Mutating a minibinder against protein phosphatase 1L

The starting design was a 68-residue minibinder made of beta strands and short helices, modelled against protein phosphatase 1L. Every structure, contact and binding outcome described here was computed, and none was measured.

Target sequence: MRDRDTWELIDENSCVYAIKGRRPKMEDRFSVTKDKESGISLYGIFDGHGGEFAAEFVEKHLFKELLKKLQAAVQDKSKEENLTKEFVRLLTNEILDVDMELLVKVKAAKNVAGTTALVAIVYKNLLIVANVGDSRGVICDSKGNTVPLSFDHKPDQLKERRRIRDAGGFIAYNGVWRVAGILATSRALGDFPLKDRNLVIARPDILTFDLSDLKPKFMILATDGLWDTFNNEDAVAFIKDTYEKDPYKGARSLVLQAFKNGSMDNVTVLVVTFPCSELS

Starting design: GEKEYIVKLEDGTYLKIIVKPSKNKDGENIYIVTSQNLKTGKKYPPVILYEVDFKYVSPEFLASIILQ

The predicted pose of the binder on its target:
Amino acid sequence: MRDRDTWELIDENSCVYAIKGRRPKMEDRFSVTKDKESGISLYGIFDGHGGEFAAEFVEKHLFKELLKKLQAAVQDKSKEENLTKEFVRLLTNEILDVDMELLVKVKAAKNVAGTTALVAIVYKNLLIVANVGDSRGVICDSKGNTVPLSFDHKPDQLKERRRIRDAGGFIAYNGVWRVAGILATSRALGDFPLKDRNLVIARPDILTFDLSDLKPKFMILATDGLWDTFNNEDAVAFIKDTYEKDPYKGARSLVLQAFKNGSMDNVTVLVVTFPCSELS
Amino acid sequence: GEKEYIVKLEDGTYLKIIVKPSKNKDGENIYIVTSQNLKTGKKYPPVILYEVDFKYVSPEFLASIILQ
Repeated sequence: MRDRDTWELIDENSCVYAIKGRRPKMEDRFSVTKDKESGISLYGIFDGHGGEFAAEFVEKHLFKELLKKLQAAVQDKSKEENLTKEFVRLLTNEILDVDMELLVKVKAAKNVAGTTALVAIVYKNLLIVANVGDSRGVICDSKGNTVPLSFDHKPDQLKERRRIRDAGGFIAYNGVWRVAGILATSRALGDFPLKDRNLVIARPDILTFDLSDLKPKFMILATDGLWDTFNNEDAVAFIKDTYEKDPYKGARSLVLQAFKNGSMDNVTVLVVTFPCSELS
Repeated sequence: GEKEYIVKLEDGTYLKIIVKPSKNKDGENIYIVTSQNLKTGKKYPPVILYEVDFKYVSPEFLASIILQ
């Protein structure tokens, strides 16, 4: 609801907690889909900008089609030996397809909205994380170490700056680095004016993890409203001591602490616990 | 050298823009851009550009970045 200040979603081993915070509008979105029959779990957070349309579109459409394709891949015996590679391909292609569908709608309406996307697939011992933008994921391993699940797409990051310059663009700093002086993330879905100039792209970076090796306690996916006020290690430490088996308290406490620490953005935190990941 | 520009804004006031060459912490050539509205006296936060990108940036475009 647009007149609300807080949003939450509570599952057995996961929770999303989100606040509008000090912004006049809530443009963060999130989605959690757990398919008991296949054993596939999908987690997503979407940091919208230029209005809520893009984040809302991705929230409504991405997981619906993605889940169908992942379910089909799990049942296709020819894919069994390379399931990780197939999941990476399907996730990449679905993000790009949703971007194209979004662009058709926003161009027709002359809507400049865009959104980040941070998506995790969990299936058996497989964790796959796709990132488009400056949201971020981290995971706490069995020893309590902080392991990054993604790396932010910021305009001044060397790879991103070179890509933007090669496309004929530039970046400019005004409080933060911005593509063409406009957008503070170098990758996003939507953003048709910058997308048409090939300055902002929707291609995700994807990391894969074997949960049998990592044996994680929990993972955190969050929009930059958290990360503006917490580094990776501090966020993990905040949850690890008292909240690691209680994703609601963990997610809620992190969000409220980011607000207390002065976050000026929407704040969205998703925490997932892993039931058989006790310390060894 | 430092360069100065005056840009007329849509509200009829004027923005004075000063572009100063500098280097970032990695030794790369940048421009630090400062500005002030000449009627109100308002000073805006500095803008930073890489030198290699600047040759195609007009004073009017700088004003649009500053006023975001």

The binder laid its fifth strand alongside a target strand, with a backbone hydrogen bond joining binder I48 to target Y173. Along that edge, binder residues V47 to Y50 met the target's F170 to N174 stretch and nearby W177. From the binder's helices, D53, F61 and I65 gathered around target F170. Binder E28 and Y50 both engaged target R161, and the binder's last residue, Q68, reached the backbone of target G181. Each mutant below was made from the best design so far, called the working design, and compared with it.

1. D53W/F61Y changed one residue in each binder helix, both of which had rested against target F170. Predicted binding was greatly reduced, and the mutant could not be placed reliably on the target. Both new side chains were larger and may have crowded F170, though their effects could not be separated.

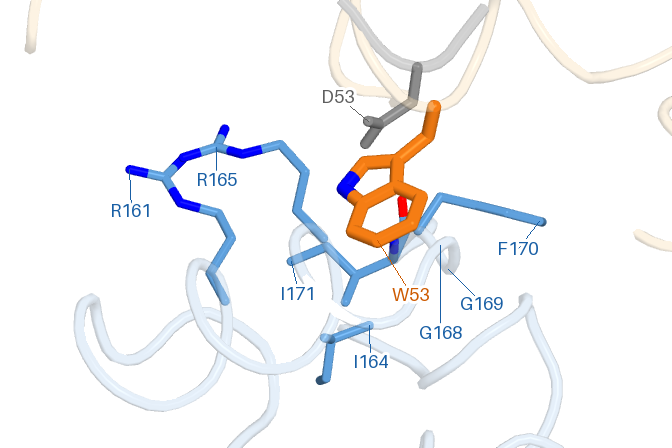
D53W overlaid on the working design's pose near target R165, F170 and I171, with the old side chain in gray, the new one in orange and target residues in blue. Only one of the repeated predictions is pictured each time, with dashes for its possible hydrogen bonds; the description keeps to bonds found in a majority of the models.

2. V52D/D53W altered neighbors in the binder's first helix, where V52 had grazed target R165 and D53 had leaned on target F170. This mutant was predicted to bind far more weakly. No dependable binding arrangement emerged. Sharing D53W with the previous mutant made the tryptophan a suspect, and an aspartate one position earlier evidently did not rescue the design.

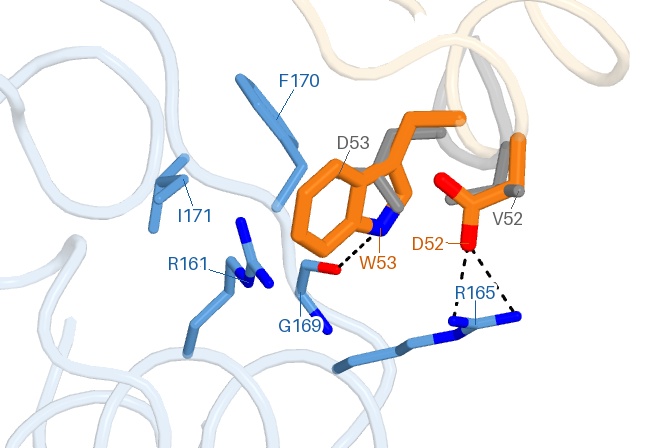
V52D/D53W with target R161, R165 and F170.

3. I48T/Q68K combined a strand mutation with one at the binder's tip. Besides its backbone bond, I48 had side-chain contact with target Y173 and W177, while Q68 had hydrogen-bonded to target G181. The predicted effect was negative. The binder's position became uncertain, and either a smaller hydrophobic surface at 48 or the change at the tip could have been responsible.

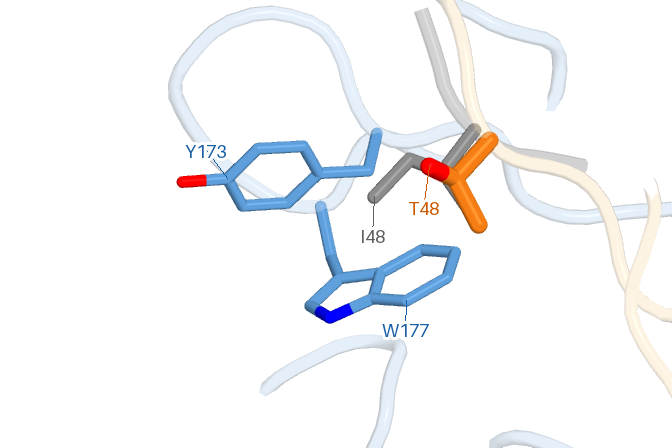
I48T beside target Y173 and W177.

4. E28K/Y50L replaced the binder's partners for target R161. E28 had formed a salt bridge with it, and Y50 had hydrogen-bonded to it while lying against R161, I171 and W177 of the target. The pair was computed to be highly unfavorable, leaving no trustworthy model of the complex. A lysine would be expected to repel the arginine, and leucine offers neither a hydroxyl nor a broad ring, so both mutations may have contributed.

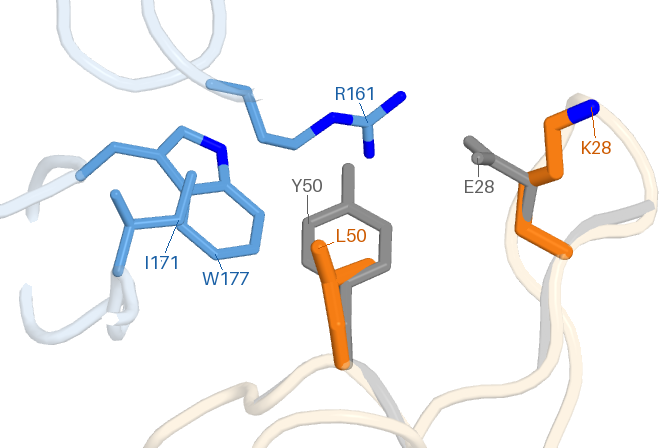
E28K/Y50L superimposed on the working design's pose, with target R161, I171 and W177.

5. Q68Y changed only the binder's terminal glutamine, which had bonded to the backbone of target G181. Predicted binding was essentially unchanged, and the mutation was not kept. The tyrosine gave up the hydrogen bond and settled against target I182, apparently trading a polar contact for a nonpolar one of similar worth.

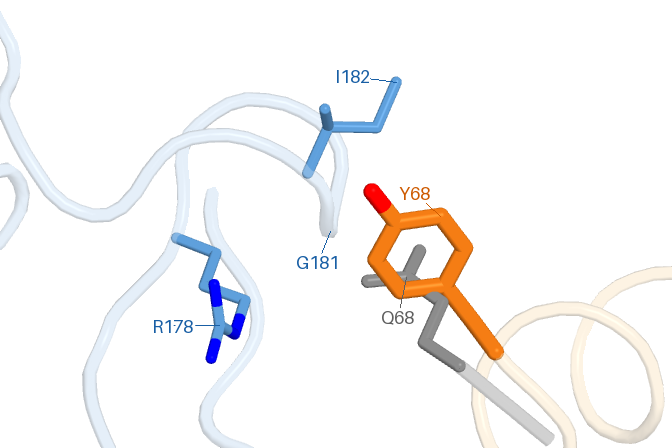
Q68Y near target R178, G181 and I182.

6. I48T, this time alone, replaced the binder isoleucine that lay against target Y173 and W177. Predicted binding was weaker, with no well-defined placement on the target. Threonine suits a strand but is smaller and more polar, so it probably covered the aromatic rings less well, a cost that the starting design seemed unable to absorb.

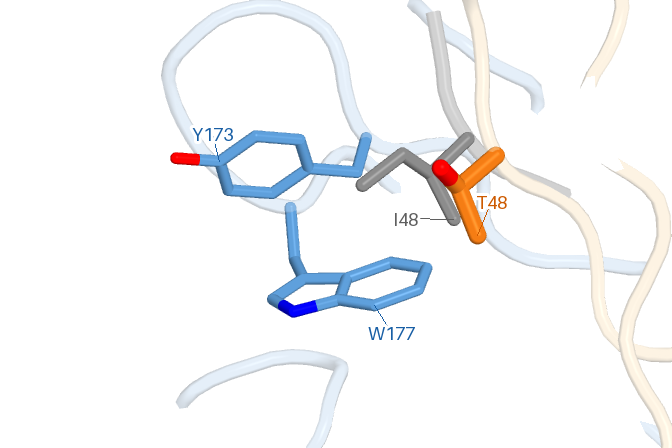
I48T with the rings of target Y173 and W177.

7. Y50F/D53H removed the hydroxyl from binder Y50, a hydrogen-bond partner of target R161, and replaced the aspartate next to target F170. The mutant was predicted to bind more weakly. Its contacts were too uncertain to read, but losing the hydroxyl, the negative charge or both could plausibly matter so close to the target's arginines.

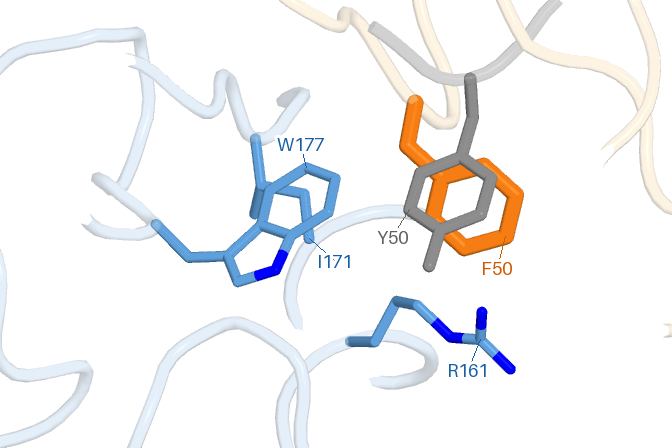
Y50F among target R161, I171 and W177.

8. P46F/V47N changed the entry to the binder's fifth strand. P46 had brushed target Y173 and N174, and V47 had sat against N174. The predicted effect was strongly negative, and no convincing complex formed. Asparagine favors strands less than valine does and may have loosened the pairing edge, although the bulky phenylalanine could also have interfered.

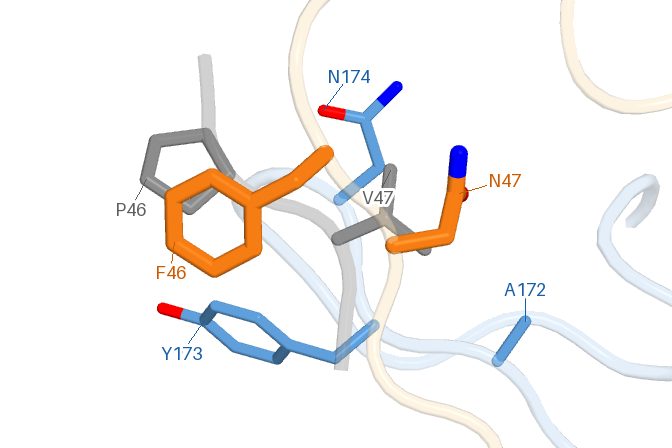
P46F/V47N alongside target A172, Y173 and N174.

9. Y56K replaced a tyrosine in the binder's first helix that had made no consistent contact with the target. Predicted binding was improved, and this mutant became the working design. K56 hydrogen-bonded to the backbone of target G169. Elsewhere, binder Y50 gained a hydrogen bond to target D156, binder V57 met target F170, and binder I65 met target G181. The long, flexible lysine probably tethered the helix to the target loop and helped the surrounding residues settle.

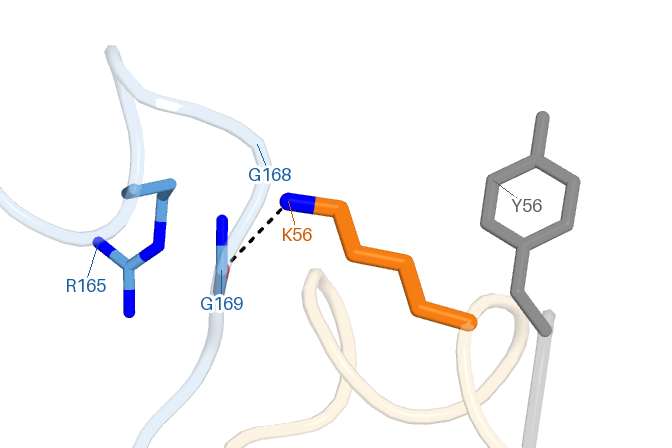
Y56K near target R165, G168 and G169.

10. D53R reversed the charge of binder D53, which in the new working design formed a salt bridge with target R165 as well as touching F170. Predicted binding was far weaker. The mutant had no reliable position on the target, as might be expected of an arginine facing another arginine. Together with the tryptophan and histidine mutants, this suggested that the site favored a small, acidic side chain.

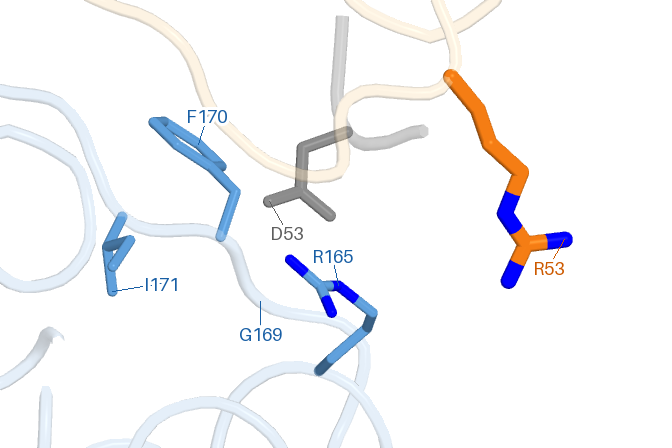
D53R overlaid on the working design's pose, with target R165, F170 and I171.

11. V52E/S64K put a charge into each binder helix. V52 by now rested on target R165, whereas S64 had no lasting target contact. Predicted binding stayed about the same, so the working design was retained. E52 made a salt bridge with R165, binder D53 gained a hydrogen bond to the backbone of target I171, and K64 found no regular partner. The new polar contacts may only have repaid the cost of drawing charged groups out of water.

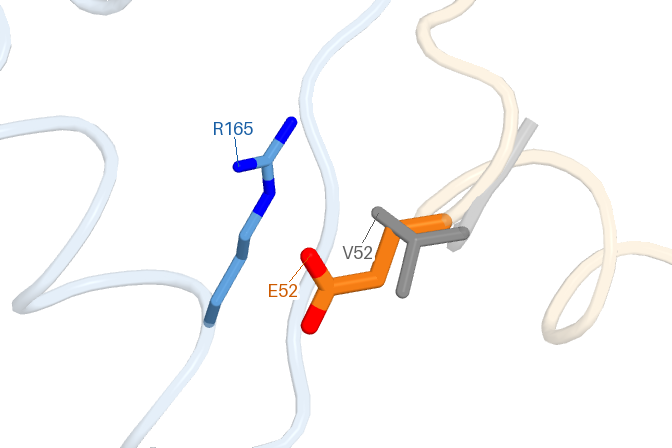
V52E next to target R165.

12. I48T/F61V shrank two hydrophobic binder residues, I48 against target Y173 and W177, and F61 against target F170. The combination was computed to be favorable and was carried forward. T48 kept the backbone bond to Y173 and the contact with W177 but no longer lay against Y173, while V61 only skimmed F170. These thinner contacts did not explain the gain. Since I48T alone had been unfavorable in the starting design, F61V may have helped, or K56 may have changed how threonine was tolerated.

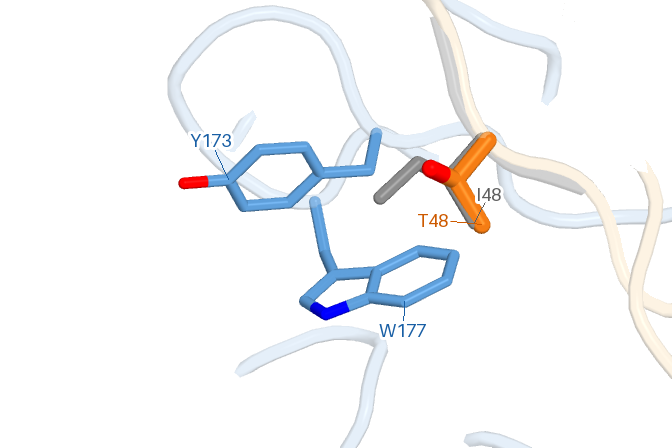
I48T shown with target Y173 and W177.

13. P46I/T48I replaced the binder's loop proline, which lightly touched target Y173 and N174, and restored isoleucine where T48 had bonded to Y173 and contacted W177. The mutant was predicted to bind more tightly and became the working design. I48 again lay against both aromatic residues, I46 remained at the fringe of the interface, and binder L49 lost its contact with target F170. Better coverage of Y173 was a plausible cause, but removing the proline could also have relaxed the approach to the strand.

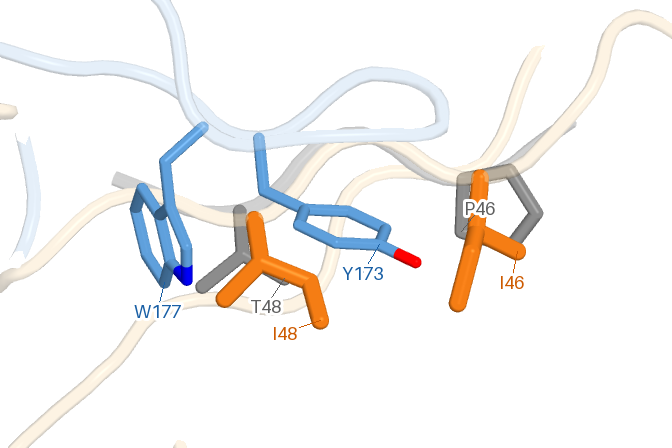
P46I/T48I beside target Y173 and W177.

14. L49P/V52R changed the binder's strand leucine, which touched target A172, and the helix valine that lay on target R165. Predicted binding was sharply reduced, and the binder's placement could not be trusted. Proline lacks a backbone NH and tends to distort strands, while an arginine at 52 would face the like charge of R165. Either could have accounted for the loss.

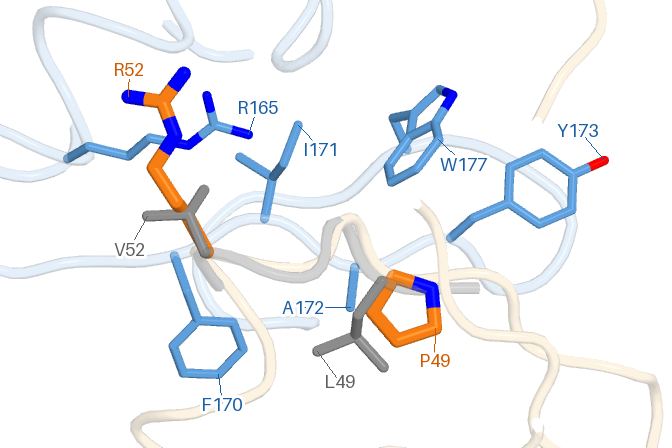
L49P/V52R superimposed on the working design's pose, with target R165, F170, A172 and Y173.

15. I48F/V57I enlarged binder I48, which contacted target Y173 and W177, and binder V57, a loop residue against target F170. The predicted effect was negative. F48 preserved the backbone bond and its contact with Y173 but lost W177, whereas I57 still met F170. That pointed to a poorer fit of the flat ring at 48, though a cost from V57I could not be excluded.

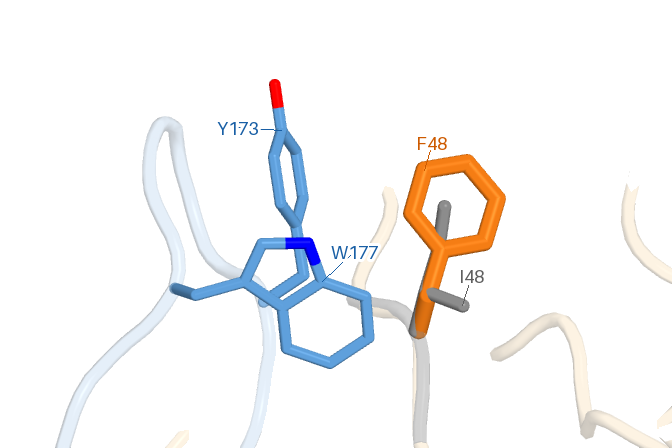
I48F with target Y173 and W177.

The best design overall was mutant 13, which differed from the start by P46I/Y56K/F61V, with isoleucine back at position 48. Its predicted binding was much stronger than that of the starting design, and its interface was modelled with confidence. In that model, binder K56 bonded to the backbones of target R165 and G169, and binder V61 sat against target F170.

Final design: GEKEYIVKLEDGTYLKIIVKPSKNKDGENIYIVTSQNLKTGKKYPIVILYEVDFKKVSPEVLASIILQ

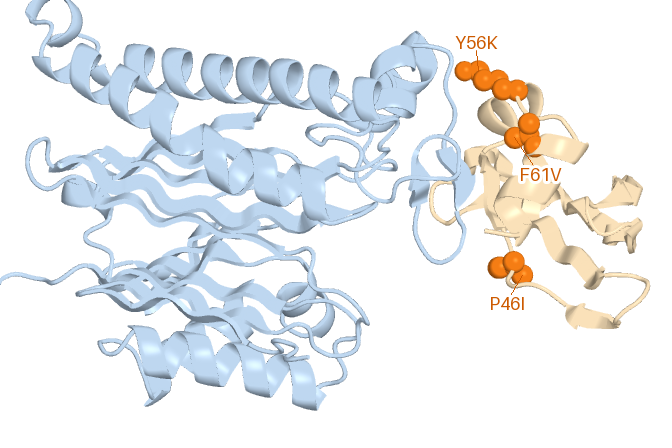
The whole final complex, with the target in pale blue, the binder in pale orange and the side chains of P46I/Y56K/F61V as orange spheres.

For this target, the predictions favored an intact binder strand from 47 to 50, paired through its backbone with target Y173. The best version had valine at 47, isoleucine at 48 spanning target Y173 and W177, leucine at 49 and tyrosine at 50. Around target F170 they favored aliphatic binder residues at 57, 61 and 65, with no need for an aromatic ring at 61. The polar anchors were binder E28 and Y50 facing target R161, a compact aspartate at 53 facing target R165, and a lysine at 56 reaching the target backbone at G169. Binder positions 64 and 68 appeared more forgiving.

The predictions argued against positive charge opposite the target's arginines, most clearly at binder position 53 and possibly at 28 and 52. Bulky rings at 53, phenylalanine at 48 and poor strand formers at 47 or 49 also appeared only in unfavorable mutants, although each came with a second mutation. Threonine at 48 was unfavorable in one setting and tolerated in another, so a mutation is best judged within the design that will carry it.